Researcher: The target is a DUF3077 domain-containing protein from Pseudomonadota. Its site is a mostly helical surface of hydrophobic and polar residues, together with the N-terminal tail. The binder is a 68-residue minibinder.

Target sequence: MSATRLRTQAQEFGYSSGQALFSVNKGFDMIDALEHASSLLDIASKLTLNVACETAGSNEAHAAQHLSEMAKALVDACIGGAIAGKGGAQ

Starting binder: MSEEIIEAMEKIIDDFDDDDDDDVFALKFLDKLREFLNTDPDDQEYLLKLQKIAAKFIRKIRRKRRKK

Predicted complex (target, then binder):
């Protein structure tokens, strides 16, 4: 009980016509998942800077948006896992 | 708006005590992080600030895990 660490819950994202194209897998350590989200945000910030400096174009802007969406999905998966783990009824 | 959320996340990290429950601490931080991401930040400055705050949170939790 006291040694249990938070794990991700499955989190769907990337919707097309009401169906998710992607999902974060459940059961990954929360801190590992957040480390990946941090890496994605680092890349997104660099791409966004290059677009702002006009050394990159719309492809890089769209990539930054996708990376940010993935980071948000990882965060949502961690929150979902934390809520499920704190349900208490089980 | 975004600056206020960042300040709240930094305060959560700074207030964290080694005696605090890791799950409660993580949930508080994650809730604010989600709030920030829901503003759909597309500004390089805010994305960079967010990444630095997430890295600080990760380092603090990993340090605590190594000690006990």
């Amino acid at each position: 009980m006291s040694a249990t660490r938070l794990r991700t819950q499955a989190q769907e994202f990337g919707y097309s016509s009401g169906q998710a194209l992607f999902s974060v897998n459940k059961g990954f350590d929360m801190i590992d998942a957040l480390e990946h989200a941090s890496s994605l945000l680092d890349i997104a910030s660099k791409l966004t800077l290059n677009v702002a400096c006009e050394t990159a174009g719309s492809n890089e802007a769209h990539a930054a948006q996708h990376l940010s969406e993935m980071a948000k999905a990882l965060v949502d998966a961690c929150i979902g896992g934390a809520i499920a783990g704190k349900g208490g009824a089980q | 708006m975004s600056e206020e959320i960042i300040e709240a996340m930094e305060k959560i990290i700074d207030d964290f005590d080694d005696d605090d429950d890791d799950d409660v601490f993580a949930l508080k931080f994650l809730d604010k992080l989600r709030e920030f991401l829901n503003t759909d930040p597309d500004d390089q400055e805010y994305l960079l600030k967010l990444q630095k705050i997430a890295a600080k949170f990760i380092r603090k939790i990993r340090r605590k895990r190594r000690k006990k």

Modeller: All structures and binding effects here are predictions from computed interfaces, not measurements. Each round mutates the binder's running best and is compared with it.

Researcher: Round 1 is R34W/R62N. R34, on binder helix 2, touches target I79. R62, on helix 3, touches target I31 and forms salt bridges with D32 and E35.

Modeller: The pair is predicted to be very damaging and is dropped. No reliable placement emerges, so the new contacts are unknown and neither mutation can be singled out.

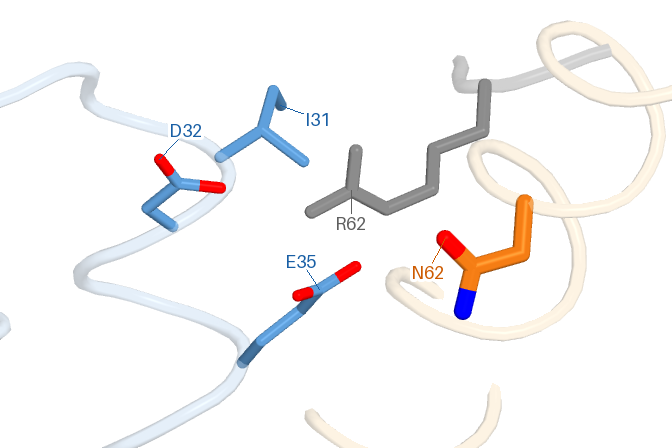
R62N near target I31, D32 and E35, with the old side chain gray, the new one orange and target residues blue. Dashes in these pictures mark polar contacts in a single prediction; the description keeps to bonds found in a majority of the models.

Researcher: What about R34W/F57W? F57, on helix 3, rests against target L34.

Modeller: Predicted affinity is far lower, again without a dependable pose. Two bulky tryptophans may crowd the interface, though R34W alone could explain both rounds.

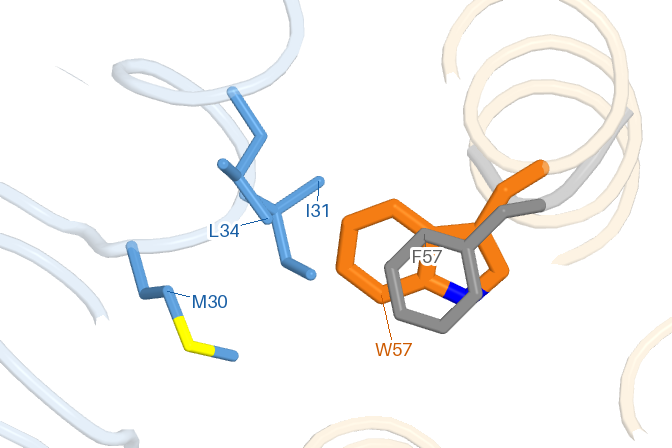
F57W near target M30, I31 and L34.

Researcher: Round 3 is N38D/D43S. N38, on helix 2, hydrogen-bonds to target K72, and loop residue D43 grazes target T48.

Modeller: This is predicted to be tolerated, without gain, so the starting design stays. Binder D38 has no stable partner and S43 still grazes T48, suggesting the lost hydrogen bond matters little.

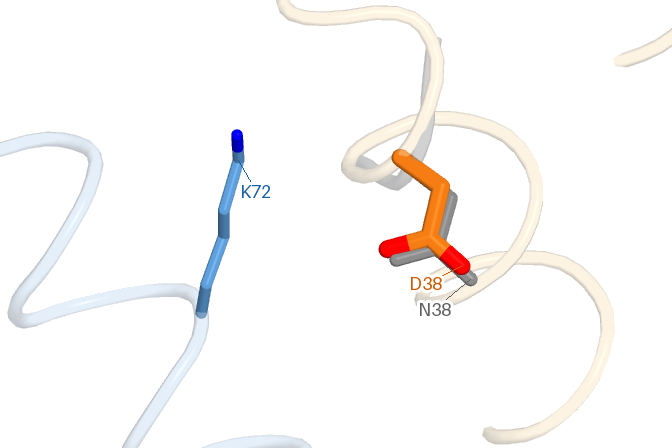
N38D beside target K72.

Researcher: And L33Y/R62M? L33, on helix 2, contacts target V75, while R62 has its salt bridges.

Modeller: It is expected to hurt badly, and the binder cannot be placed with confidence. Tyrosine may be too large or polar beside target V75, but its effect is entangled with that of R62M.

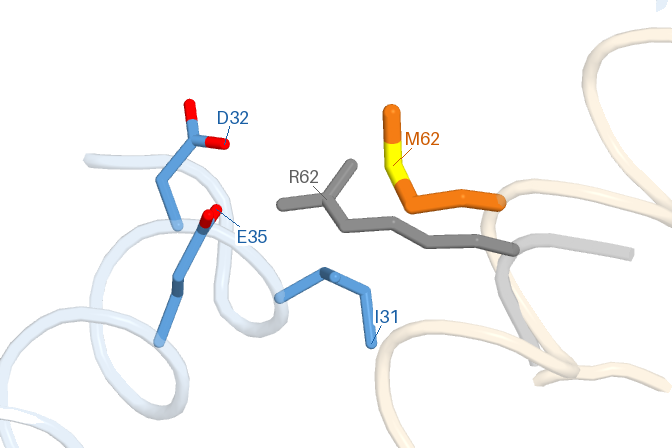
R62M near target I31, D32 and E35.

Researcher: Round 5, L33I/D42A, changes the same leucine and a loop aspartate that brushes target T48.

Modeller: Predicted affinity is about unchanged, and neither is kept. Binder I33 still meets target V75, although binder L37 loses that contact, and A42 has no lasting partner. A similarly sized aliphatic side chain seems acceptable at 33.

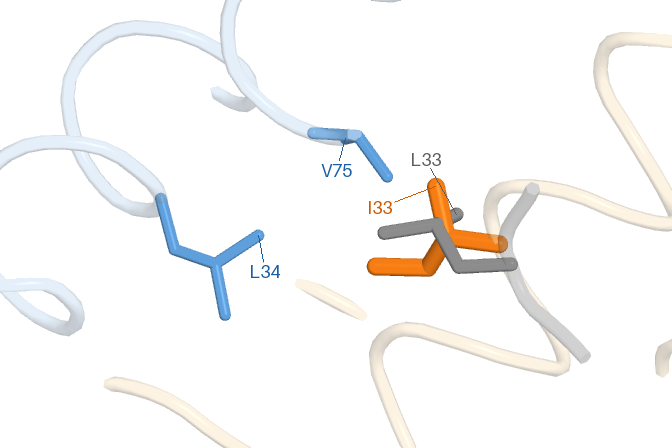
L33I with target L34 and V75.

Researcher: What does R62L/R65W do? Both arginines touch target I31. R65, on helix 3, also pairs with target D29 and lies near the like-charged R5.

Modeller: It is predicted to be tolerated, leaving the running best in place. The pose shifts: L62 meets target I31, L34 and E35, and W65 meets target A3, M30 and I31. Hydrophobic contact may offset the lost salt bridges, as may a new one between binder R34 and target D76.

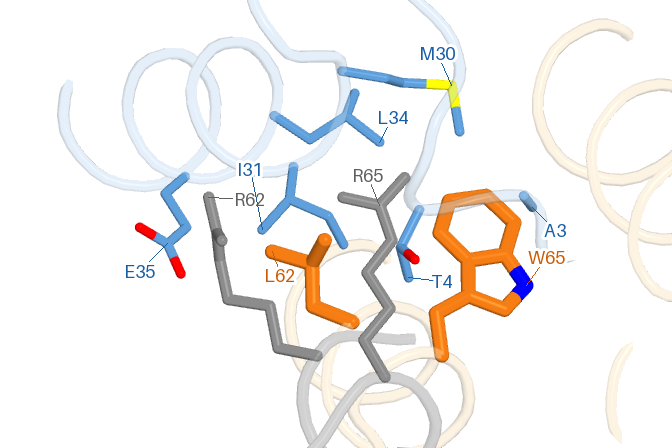
R62L/R65W near target A3, M30, I31, L34 and E35, with the old binder overlaid on the new pose.

Researcher: Round 7 is L30N/A54Y. L30, on helix 2, sits among target L34, C78 and I79. A54, on helix 3, just reaches target S38.

Modeller: The pair is predicted to impair binding. N30 hydrogen-bonds to the backbone of target V75 but loses C78. Y54 bonds to the backbone of target L34 and contacts A37, S38 and L41, while binder L50 loses target L41. Burying a polar amide is probably costly, and the tyrosine may also disturb its neighbors.

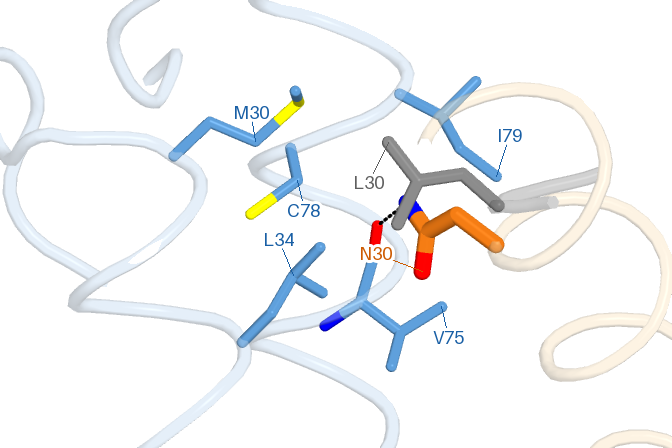
L30N among target L34, V75, C78 and I79.

Researcher: And Q51K/A55D, on helix 3? Q51 hydrogen-bonds to target S38 and touches L41 and D42. A55 only skims that serine.

Modeller: This is predicted to be advantageous and becomes the running best. K51 lies against target S38, L41 and D42, and binder D55 now supplies the hydrogen bond to S38. Binder Q44 also gains bonds to target S45. Lysine may suit the acidic surroundings, though no salt bridge appears and the credit belongs to the pair.

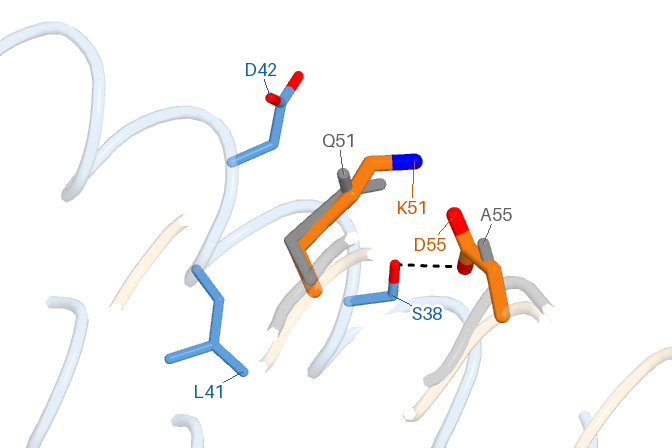
Q51K/A55D with target S38, L41 and D42.

Researcher: Round 9 is E3D/V24S. E3, on helix 1, has no consistent target contact, and V24, on helix 2, grazes target K86.

Modeller: Predicted affinity is higher, so both carry forward. S24 hydrogen-bonds to target K86, while D3 remains uninvolved. A hydroxyl plausibly suits lysine's charged tip better than valine does, although V24S is not tested alone.

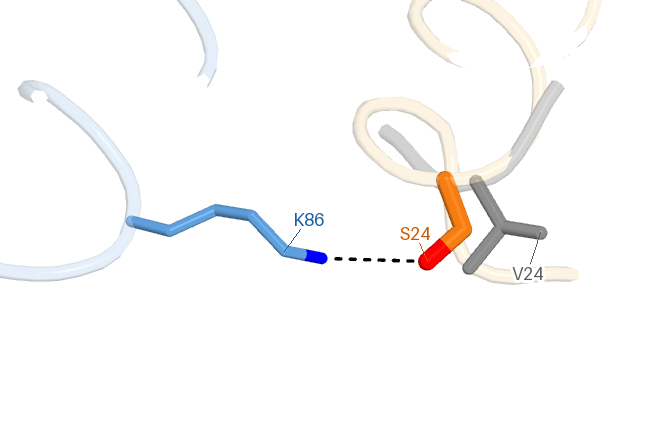
V24S beside target K86.

Researcher: What about L48Y/R65S? L48, on helix 3, brushes target D42 and S45. R65 now bonds to the backbone of target T4, touches R5 and I31, and pairs with D29.

Modeller: That is expected to hurt. Y48 stays peripheral, and S65 merely touches target T4. Serine probably lacks the reach to replace arginine's contacts, whereas the earlier tryptophan offers a broad surface.

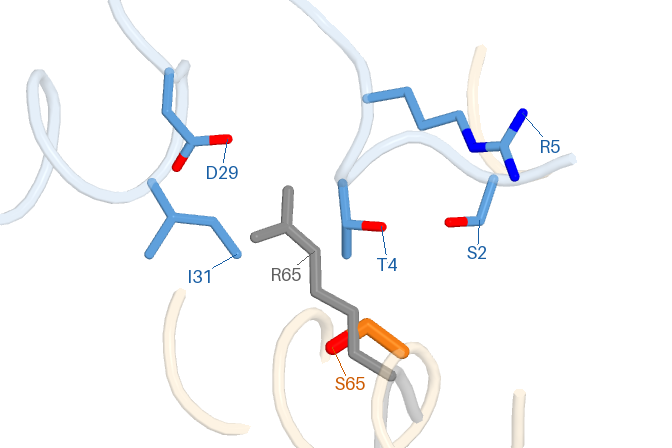
R65S near target T4, R5, D29 and I31.

Researcher: Round 11 is L47T/K51L. L47, on helix 3, contacts target A44 and S45, and K51 spans target S38, L41 and D42.

Modeller: Predicted affinity is much lower, with no trustworthy pose to explain it. Threonine may cover too little surface, or leucine may fit poorly beside the target's serine and aspartate.

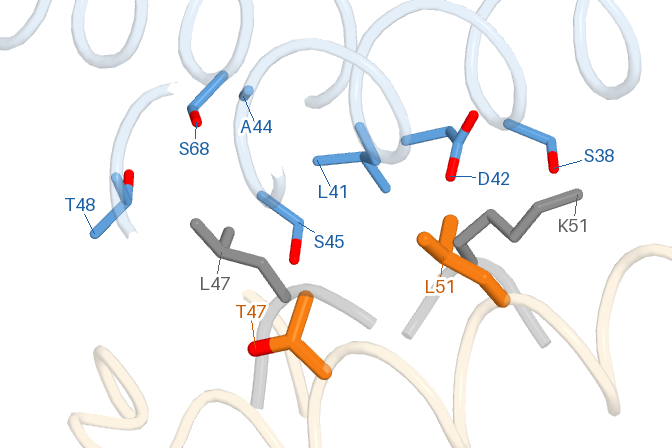
L47T/K51L near target S38, L41, D42, A44 and S45.

Researcher: How does Q44A/K68Q fare? Q44, on helix 3, bonds to target S45 through both backbone and side chain, and touches T48 and L49. The terminal K68 touches target M1.

Modeller: It is predicted to improve binding and is kept. Binder A44 retains the backbone bond and the contacts with target T48 and L49, so the glutamine side chain seems dispensable. Q68 grazes target T4, and binder R65 now rests against that threonine. These contacts do not clearly explain the gain.

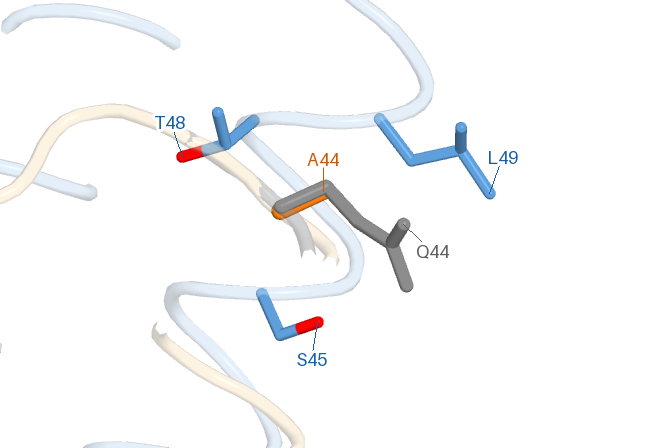
Q44A with target S45, T48 and L49.

Researcher: Round 13, R34I/A44T, changes that new alanine and R34, which now pairs with target D76 as well as touching I79.

Modeller: This is predicted to be severely damaging, and no convincing complex forms. Isoleucine cannot make the salt bridge, and both replacements are beta-branched, which helices tend to disfavor. Either could contribute.

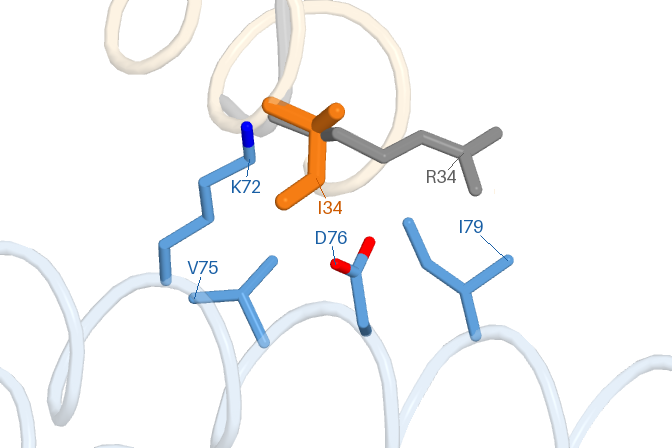
R34I near target K72, V75, D76 and I79.

Researcher: And L27E/L30N? L27, on helix 2, contacts target A82 and K86, while L30 still meets target L34, C78 and I79.

Modeller: It is expected to hurt greatly, and the binder's placement becomes uncertain. Making both leucines polar probably strips helix 2 of much of its hydrophobic grip.

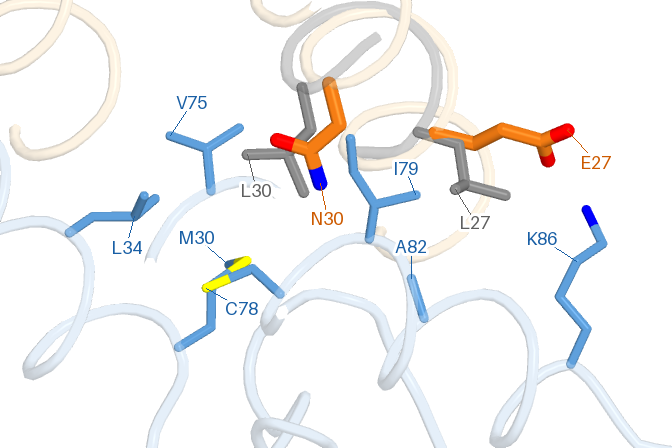
L27E/L30N laid onto the earlier pose, near target L34, C78, I79, A82 and K86.

Researcher: Round 15 is R34M/D55K. R34 has its salt bridge with target D76, and D55 its hydrogen bond to target S38.

Modeller: Predicted affinity is lower. M34 touches target K72, V75, D76 and I79, while K55 contacts target S38 and pairs with E35. These additions apparently fail to repay the two lost polar interactions.

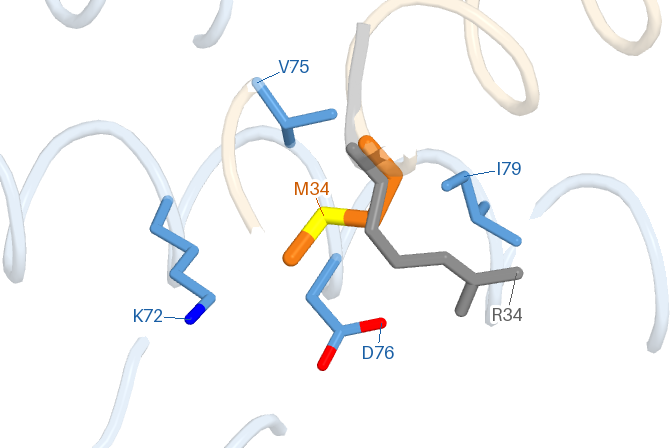
R34M with target K72, V75, D76 and I79.

Researcher: What about L37Y/K51F? L37, on helix 2, touches target K72 and V75. K51 lies along target S38, L41 and D42, here also hydrogen-bonding to the serine.

Modeller: They are predicted to impair binding sharply. Y37 keeps only target K72, and F51 keeps its neighbors without the hydrogen bond. Binder R34 and D40 lose salt bridges to target D76 and K72, and binder A44 loses its backbone bond. The rings may prevent close seating.

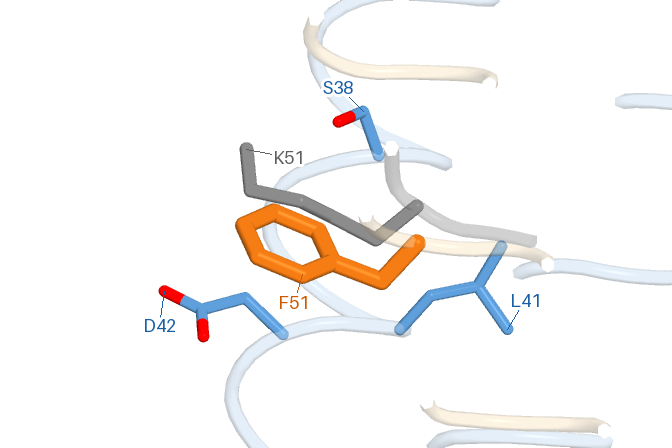
K51F with target S38, L41 and D42.

Researcher: Round 17 is L27Y/F57G. L27 meets target A82 and K86, and F57 covers target M30 and L34.

Modeller: This is predicted to be damaging. Y27 keeps both partners and bonds to the backbone of target A82, but G57 has no persistent contact. Glycine is the likelier culprit, since it removes hydrophobic surface and can destabilize a helix.

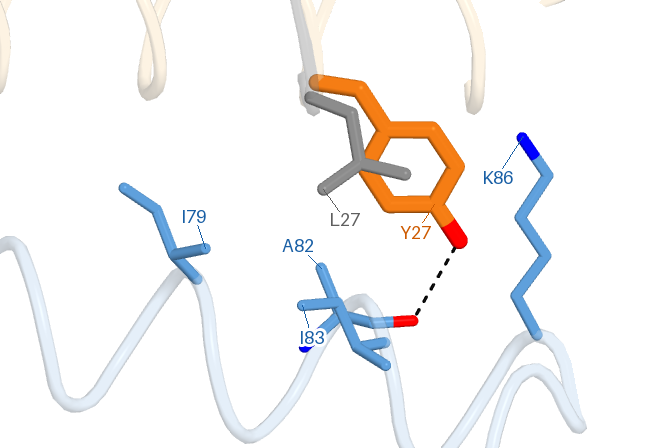
L27Y near target I79, A82, I83 and K86.

Researcher: And A54L/I61M, on helix 3? A54 currently has no stable partner, and I61 touches target T4 and I31.

Modeller: The pair is expected to help and joins the running best. L54 reaches target L34, A37 and S38, while M61 adds target A3 to the earlier contacts. Leucine probably fills unused space with less bulk than the earlier tyrosine, and flexible methionine may fit the tail better.

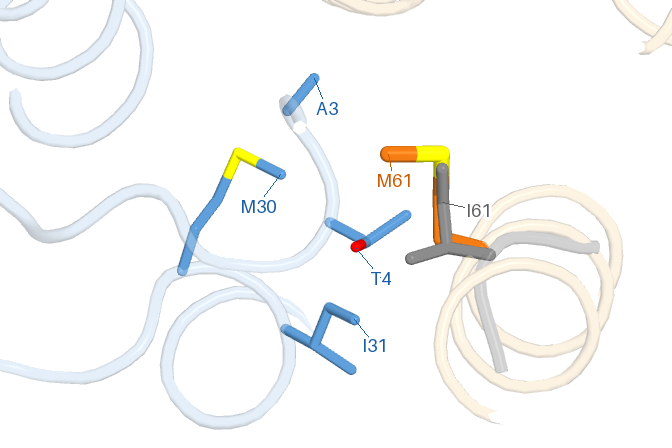
I61M near target A3, T4, M30 and I31.

Researcher: Which design is best overall?

Modeller: The one carrying E3D/V24S/Q44A/Q51K/A54L/A55D/I61M/K68Q. Its predicted affinity is far higher than the starting design's, and its interface is modelled with confidence.

Final binder: MSDEIIEAMEKIIDDFDDDDDDDSFALKFLDKLREFLNTDPDDAEYLLKLKKILDKFIRKMRRKRRKQ

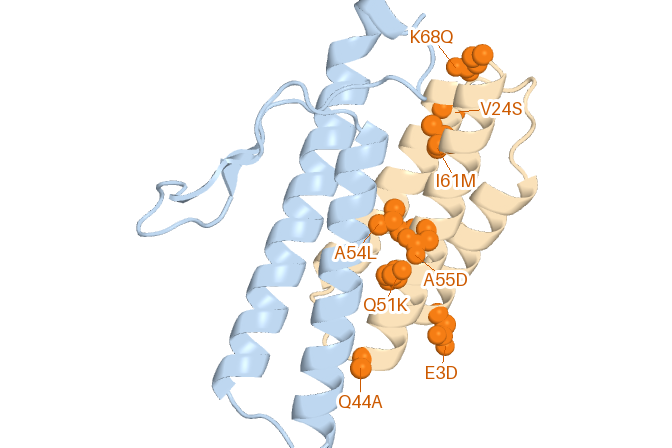
The final complex, with the target pale blue, the binder pale orange and side chains that differ from the start as orange spheres.

Researcher: What does this target want from a binder?

Modeller: Mutations come in pairs here, so preferences at single positions are inferences. The predictions favor two helices with a shared hydrophobic face. On binder helix 2, leucines 27, 30, 33 and 37 cover the target stretch from K72 to A82, with isoleucine acceptable at 33. On helix 3, L47, L50, L54, F57, I58 and M61 follow the target from I31 to S45.

Around that face, they favor arginine at 34 for target D76, lysine at 51 with aspartate at 55 near target S38, a small alanine at 44, and probably serine at 24. Binder positions 62 and 65 accept either arginines that pair with the target's acidic residues or leucine and tryptophan together.

They disfavor making leucines 27, 30 or 47 acidic or small and polar, placing aromatics at 33, 34 or 37, making 51 hydrophobic, and cutting 57 or 65 down to glycine or serine.